Interviewer: The target is holo-[acyl-carrier-protein] synthase from a Deltaproteobacteria bacterium: MILGIGVDLVEVARLGRALDRFGEKLLSRLFHGSEAAHCGNRRDRAECLAGIFAAKEAFLKALGTGLAQGVKWLDMEVIWNKDNSPHLRVGGRAREIMTGLGAGDSLVSISHDGGFALAMVLLQSRQERGPAHGKSPEARSPGLFTTGG

The starting antibody Fv, numbered sequentially along each chain, is: VH: DVQLQESGPSLVKPSQTLSLTCSVTGDPIAGRLWSWIRKFPGNRLEYMGFVDFLGRTNYNPSLKSRISITRDTSKNQYYLDLNSVTTEDTATYYCANLEDDYWGQGTLVTVSA VL: DIVLTQSPATLSVTPGNSVSLSCRASQSIERILHWYQQKSHESPRLLIKYTTTLESGIPSRFSGSGSGTDFTLSINSVETEDFGMYFCQQHYNYPLTFGGGTKLEIK

Structure prediction before any mutation:
């Protein structure tokens, strides 16, 4: 069951100028060290970070709270699977709200084109497991689709 | 130390636009939500809205057709424009960051003919 | 919008006595309720966030309790510096809202 959906579009240049102007103070407020490290010093660093930021904004829209209810930027962390698809790890207050809604893992997709980053987040109801008497399906994984970056 | 200061006219005529500036010193406006709050005669507080570091906004629905909150990151300032004011908009206006409890001193704006 | 109703509107107290101020929300806001103090000619000052967490520099005679819809700010042994307005504020949903305030004054 779909509990929430969110989409966000971020202009890469605008985020890039903010990051250049405000440096480490802004970076550390919005992103985990792992996220900053993933984007590194790549030529497309601002594009990479804009995708992550869009994913967090999309998650806040899917959750329905924005930054209300004690939700913080660092409650959200984009983790990259072995196939480079994104996965959203949620902690702190944001995780408490997800659990209260009956949500399982969130699903996230990130795409880049034309100087913009786009992300979509789906919140699905937690999948109930059957008894362990026979073959059981595996739990769904994060990151249903990735359009590249 | 972070400091906020409101500036702008203290008297505005009905139907005009009320325009205020919040100047922030000691910390950039980046990465925070920068709000306007007003206090009416009789001590009622109203949250008006915020602007973020990208210029994205969230407005109180009661004001949505009349309010604009913007910022200029190069000047470390953000702004309130309230259109089509009436005498009911007479209030003390505060700029604030509620997350870290930073408030300006407040500026009284009177709307009268 | 979430309406916060504060009572009483005015509370007269002799310094040294203890008081409790009430804030009631029109719907559950869990524990996402903050308390502010505002003295004459000053800006609001955060006292307590998330119902119970005392802000740095706030005297321990202040405390908060409650959850859901009913919240209380308590001041043990009121001092002369405590007189002024007290507002509750919810950060559960936008738009953020404030209570109507309780004026704490000398008896």
């Amino acid at each position: 069951m779909i509990l929430g959906i969110g989409v966000d579009l971020v202009e890469v240049a605008r985020l890039g100028r903010a990051l250049d102007r405000f440096g480490e103070k802004l970076l550390s407020r919005l992103f985990h060290g792992s996220e900053a490290a993933h984007c590194g010093n790549r030529r497309d660093r601002a594009e990479c970070l804009a995708g992550i930021f869009a994913a967090k904004e999309a998650f806040l829209k899917a959750l329905g709270t924005g930054l209300a209810q004690g939700v913080k930027w660092l409650d959200m962390e984009v983790i990259w699977n072995k196939d480079n698809s994104p996965h959203l790890r949620v902690g702190g207050r944001a995780r408490e709200i997800m659990t209260g809604l009956g949500a399982g893992d969130s699903l996230v997709s990130i795409s880049h084109d034309g100087g913009f980053a786009l992300a979509m987040v789906l919140l699905q109801s937690r999948q109930e497991r059957g008894p362990a008497h026979g073959k059981s399906p595996e739990a769904r994984s994060p990151g249903l689709f990735t359009t590249g970056g | 130390d972070v400091q906020l200061q409101e500036s702008g006219p203290s008297l505005v005529k009905p139907s005009q636009t009320l325009s205020l500036t919040c100047s922030v010193t000691g910390d950039p406006i980046a990465g925070r939500l920068w709000s306007w709050i007003r206090k009416f005669p009789g001590n009622r507080l109203e949250y008006m809205g915020f602007v973020d570091f990208l210029g994205r906004t969230n407005y109180n629905p009661s004001l949505k057709s009349r309010i604009s909150i913007t910022r200029d990151t190069s000047k470390n300032q953000y702004y309130l424009d309230l259109n089509s004011v009436t005498t009911e908009d007479t209030a003390t206006y505060y700029c604030a960051n509620l997350e870290d409890d930073y408030w300006g001193q407040g500026t009284l704006v009177t709307v009268s003919a | 919008d979430i309406v916060l109703t504060q009572s009483p509107a005015t509370l007269s107290v002799t310094p040294g006595n203890s008081v409790s101020l009430s804030c009631r929300a029109s719907q559950s806001i869990e524990r996402i309720l903050h308390w502010y103090q505002q003295k004459s000619h000053e800006s609001p000052r955060l006292l307590i966030k998330y119902t119970t967490t005392l802000e740095s520099g706030i005297p321990s005679r202040f405390s908060g309790s409650g959850s859901g819809t009913d919240f209380t700010l308590s001041i043990n042994s009121v001092e002369t510096e405590d007189f002024g307005m007290y507002f509750c504020q919810q950060h559960y949903n936008y738009p953020l809202t404030f209570g109507g305030g309780t004026k704490l004054e000398i008896k």

Designer: Every structure and binding effect here is a prediction, with no binder made or tested.

Interviewer: The first round changes heavy R to K at position 32, light Y to I at position 50 and light Y to R at position 92. What do the original residues touch?

Designer: Heavy R32 lies against the target's like-charged R29. Light Y50 rests on target G70, and light Y92 on Q69, with a backbone hydrogen bond. The variant ranks far lower, so the start remains the incumbent. It cannot be placed reliably on the target, leaving the cause unclear.

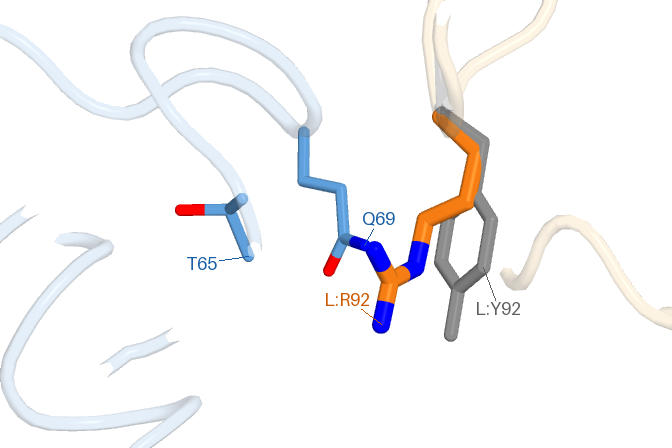
Light Y to R at position 92, overlaid on the earlier pose near target T65 and Q69, with the old side chain gray, the new orange and target residues blue. Each close-up shows one of several predicted models, with close polar atoms joined by dashes; a bond that most other predictions lack is treated as absent in the text.

Interviewer: What about heavy F to N at position 53, with light Y to H at position 92?

Designer: Heavy F53 sits among target L15, A18, L26, L30 and F53, while light Y92 touches Q69. Predicted affinity falls sharply, and the pair is dropped. Again the pose is uncertain, but a small polar amide probably suits that hydrophobic pocket poorly.

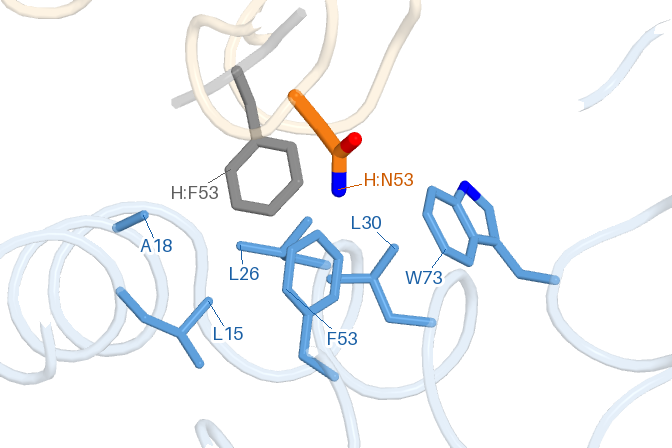
Heavy F to N at position 53, overlaid on the earlier pose near target L15, L26, L30 and F53.

Interviewer: And heavy R to I at position 32, with heavy L to V at position 54?

Designer: R32 is beside target R29, and L54 contacts target R14, L15 and F53. The pair is predicted to stabilize the complex and becomes the incumbent. I32 reaches target L30 and W73, while V54 keeps only a backbone hydrogen bond to R14. Replacing charge repulsion with hydrophobic contact may outweigh the lost packing.

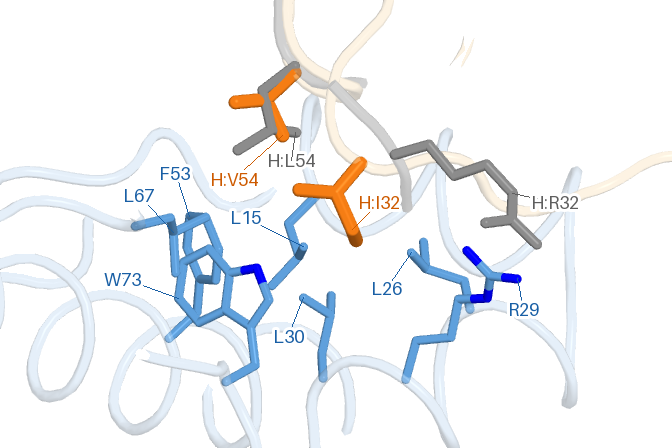
Heavy R to I at position 32 and L to V at position 54, with target L15, R29, L30 and W73.

Interviewer: Next come heavy I to M at position 29, D to N at position 52 and V to L at position 54.

Designer: I29 grazes target F22, D52 sits near the target's acidic E57, and V54 has its backbone bond to R14. Predicted affinity rises, and all three carry forward. L54 regains its packing, N52 removes a like-charge pairing, and M29 still only grazes F22. The first two effects plausibly help, though neither is isolated.

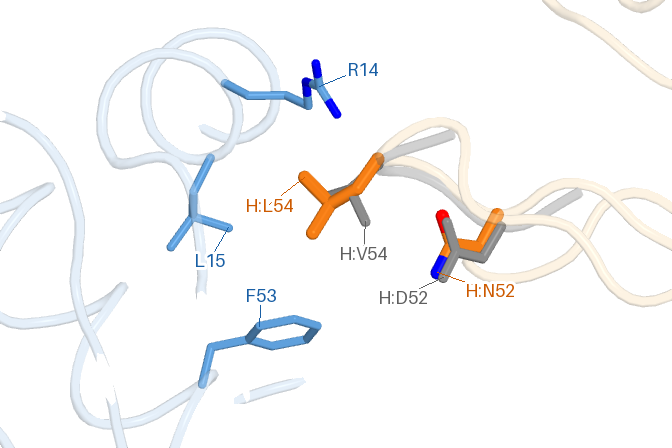
Heavy V to L at position 54 and D to N at position 52, with target R14, L15 and F53.

Interviewer: Suppose heavy F goes to I at position 53, heavy D to F at position 100 and light Y to W at position 92.

Designer: Heavy F53 fills its pocket, D100 forms a salt bridge with target R29, and light Y92 leans on Q69. This ranks lower, and the incumbent stays. I53 packs only against target F22, F100 finds no lasting partner, and W92 holds Q69. The vacated pocket and missing salt bridge are both suspects.

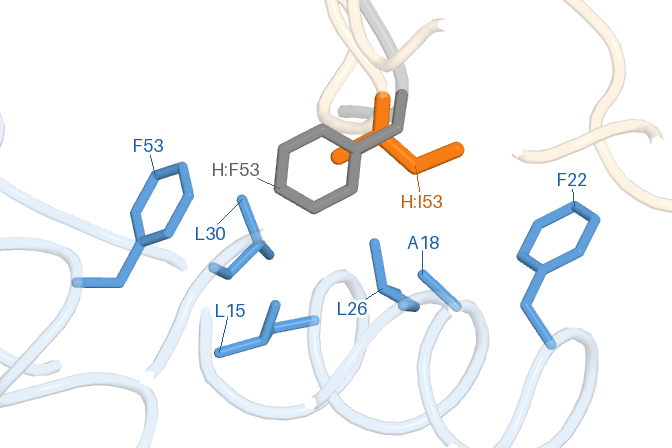
Heavy F to I at position 53, with target L15, F22, L26, L30 and F53.

Interviewer: How about heavy L to F at position 54, heavy D to V at position 100 and light Y to F at position 92?

Designer: L54 covers target R14, L15 and F53, D100 pairs with R29, and Y92 meets Q69. The set is predicted to destabilize the complex greatly and is discarded. F54 keeps its contacts and adds target V10, and F92 stays on Q69. V100 only brushes R29, so the lost charge pair is the most visible cost.

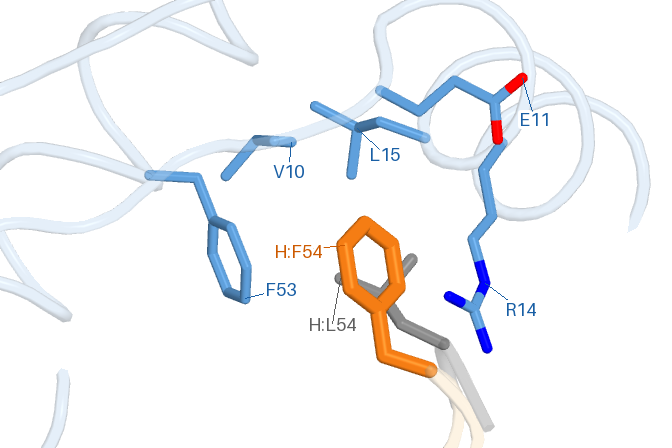
Heavy L to F at position 54, with target V10, R14, L15 and F53.

Interviewer: What happens with heavy R to Y at position 56 and D to W at position 100?

Designer: R56 forms salt bridges with target D8 and E57 and hydrogen-bonds to the L9 backbone, while D100 pairs with R29. Predicted affinity is much lower, so neither is kept. Y56 retains the L9 bond and W100 lies against R29, but neutral rings apparently cannot replace the charges.

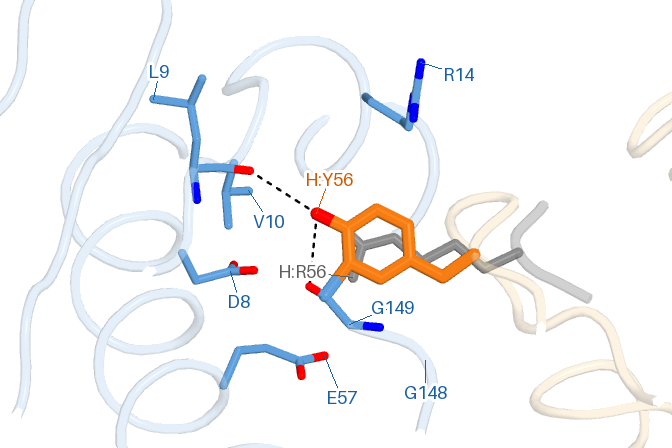
Heavy R to Y at position 56, with target D8, L9 and E57.

Interviewer: Then heavy A to Y at position 30, with light Y to N at position 92?

Designer: A30 nestles against target F22, K25 and L26, and Y92 against Q69. The result ranks lower and is set aside. Y30 contacts K25 and R29 instead, perhaps being too bulky for alanine's niche. N92 still touches Q69, though its smaller surface could also matter.

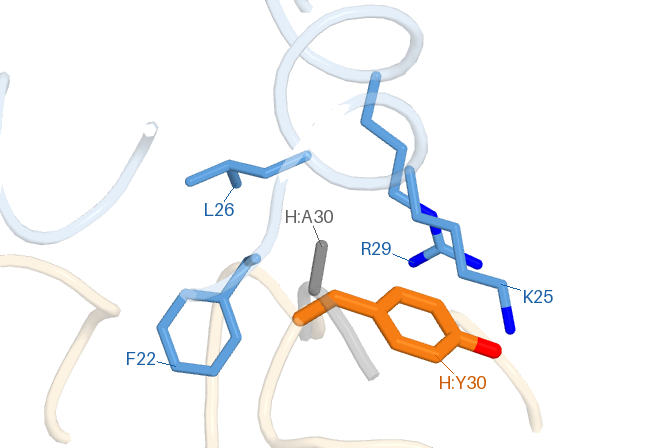
Heavy A to Y at position 30, with target F22, K25, L26 and R29.

Interviewer: Now take heavy L to D at position 54, heavy D to N at position 100 and light Y to E at position 94.

Designer: L54 sits on target R14, L15 and F53, D100 bridges to R29, and light Y94 rests on A68. Predicted affinity falls steeply, leaving the incumbent in place. D54 gives up its packing and brings negative charge near target E57, while N100 and E94 hardly reach their partners. Each could contribute.

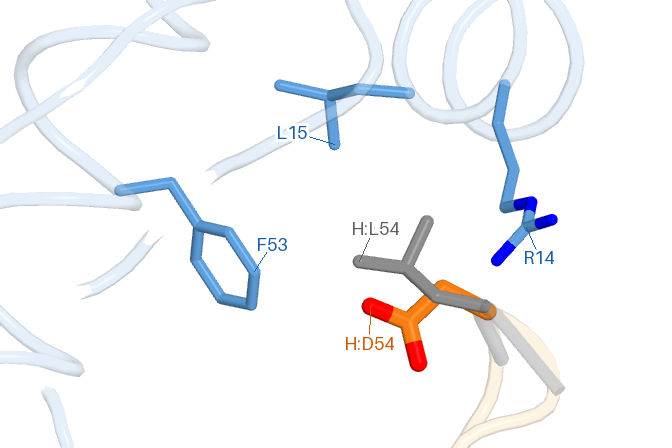
Heavy L to D at position 54, with target R14, L15 and F53.

Interviewer: What does light N to R at position 93 do alone?

Designer: N93 only skims target A68 and Q69. The rank is essentially unchanged, and the change is not adopted. The arginine just grazes A68, suggesting this position contributes little.

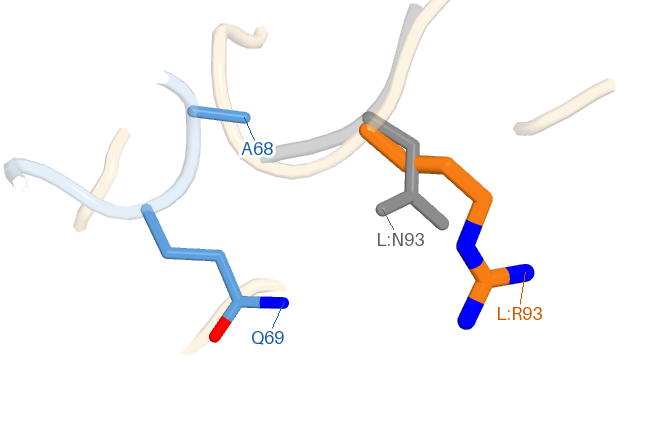
Light N to R at position 93, with target A68 and Q69.

Interviewer: And heavy A to L at position 30, heavy E to Q at position 99 and light N to G at position 93?

Designer: A30 touches target F22, K25 and L26. E99 is marginally in contact with R29, as N93 is with A68 and Q69. Predicted affinity is about the same, so the incumbent holds. Q99 still skims R29, while L30 and G93 make no stable contact. Alanine's packing therefore seems dispensable.

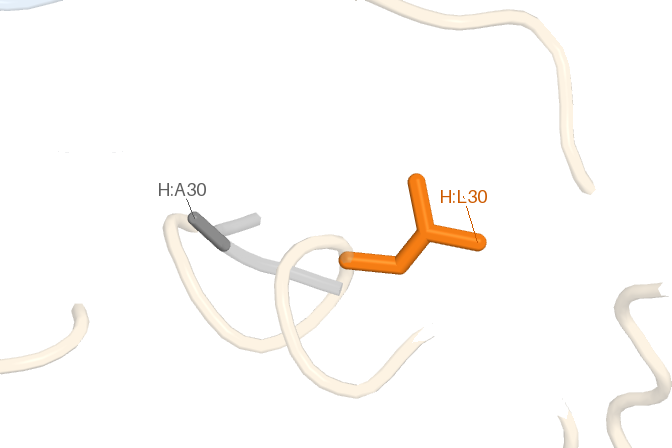
Heavy A to L at position 30, with the old binder overlaid on the new pose and no target residue close enough to draw.

Interviewer: What about heavy W to I at position 34?

Designer: W34 has no persistent contact with the target. The change is predicted to stabilize the complex, giving a new incumbent. I34 has none either, but heavy M29 gains target K25 and L26, and heavy I32 gains F22. Meanwhile heavy A30 loses K25, and heavy F53 loses L15 and A18. The smaller side chain may let the first heavy loop settle differently.

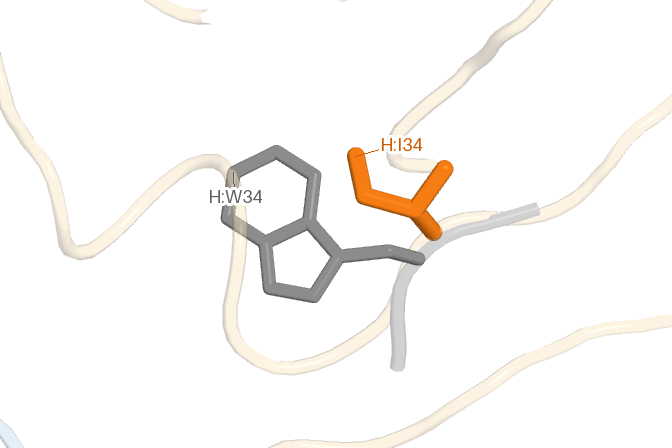
Heavy W to I at position 34, with no target residue close enough to draw.

Interviewer: Consider heavy M to L at position 29, R to K at position 56 and N to S at position 58.

Designer: M29 lies along target F22, K25, L26 and R29. R56 engages D8, L9 and E57, and N58 has no steady partner. Predicted affinity is lower, and none carries forward. L29 keeps those contacts and S58 gains none, but K56 holds only E57. Lysine probably cannot span several partners as arginine's broad tip does. Heavy I32 also loses target F22 and R29.

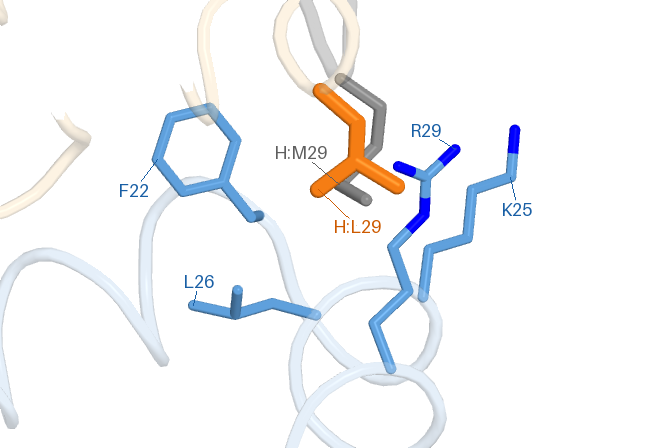
Heavy M to L at position 29, with target F22, K25, L26 and R29.

Interviewer: How do heavy P to Y at position 28, heavy F to I at position 53 and light Y to R at position 92 fare?

Designer: P28 touches target F22, heavy F53 contacts target L26, L30 and F53, and Y92 meets Q69. They rank far lower and are dropped. Y28 and R92 keep their partners, but I53 again trades the pocket for F22, a likely part of the cost.

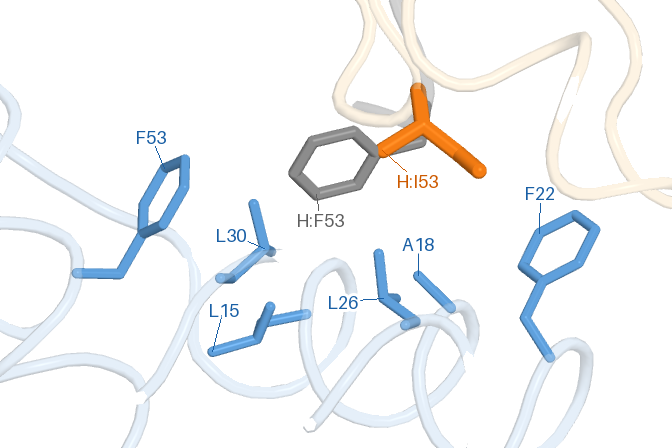
Heavy F to I at position 53, with target F22, L26, L30 and F53.

Interviewer: And heavy L to F at position 54, with R to S at position 56?

Designer: L54 lies on target R14, L15 and F53, and R56 holds D8, L9 and E57. The pair is predicted to destabilize the complex, so the incumbent stays. F54 preserves the packing, while S56 merely grazes R14. The lost salt bridges are the likelier cause, though both variants with F54 rank lower.

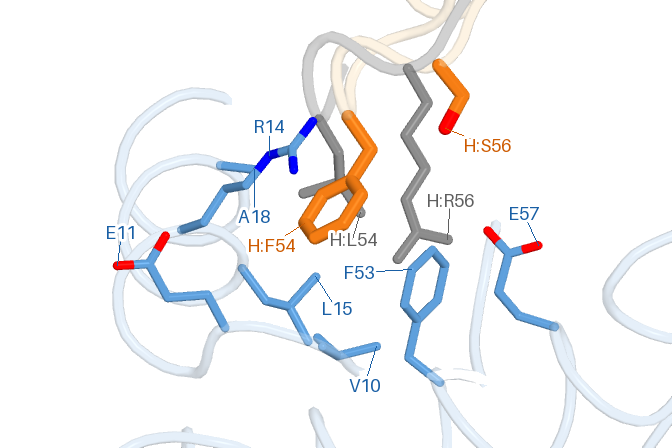
Heavy L to F at position 54 and R to S at position 56, with target R14, L15, F53 and E57.

Interviewer: Which design is best overall?

Designer: The one from round twelve, which ranks far higher than the start and has a confidently predicted interface. It carries heavy M29, I32, I34 and N52: VH: DVQLQESGPSLVKPSQTLSLTCSVTGDPMAGILISWIRKFPGNRLEYMGFVNFLGRTNYNPSLKSRISITRDTSKNQYYLDLNSVTTEDTATYYCANLEDDYWGQGTLVTVSA VL: DIVLTQSPATLSVTPGNSVSLSCRASQSIERILHWYQQKSHESPRLLIKYTTTLESGIPSRFSGSGSGTDFTLSINSVETEDFGMYFCQQHYNYPLTFGGGTKLEIK

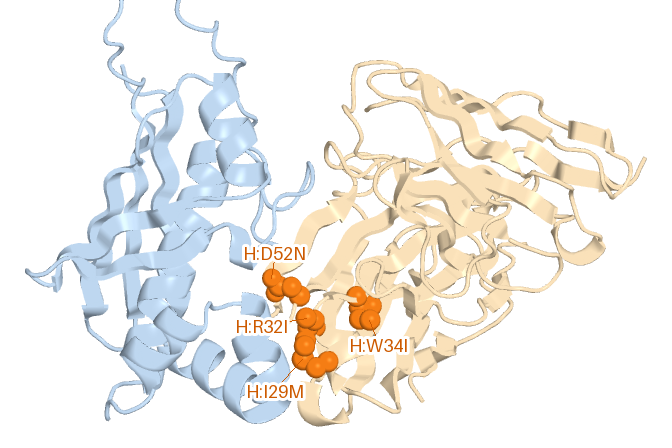
The final complex, target pale blue and binder pale orange, with side chains that differ from the start as orange spheres.

Interviewer: What does this target want from a binder?

Designer: The predictions favor hydrophobic side chains against its helices: phenylalanine at heavy 53 for target L26, L30 and F53, leucine at heavy 54 for R14, L15 and F53, and methionine and isoleucine at heavy 29 and 32 around F22. Behind them, isoleucine is preferred to tryptophan at heavy 34.

They also favor complementary charges, with heavy R56 facing target D8 and E57, and heavy D100 facing R29. Heavy D27 pairs with target K25, and light E30 with target R93, though neither is varied. Light I32, Y50, H91, Y92 and Y94 cover the target loop from A68 to G70, while light 93 appears tolerant.

The predictions discourage positive charge beside target R29, negative charge near E57, and giving up heavy F53, R56 or D100. Since most changes come in groups, these individual preferences remain inferences.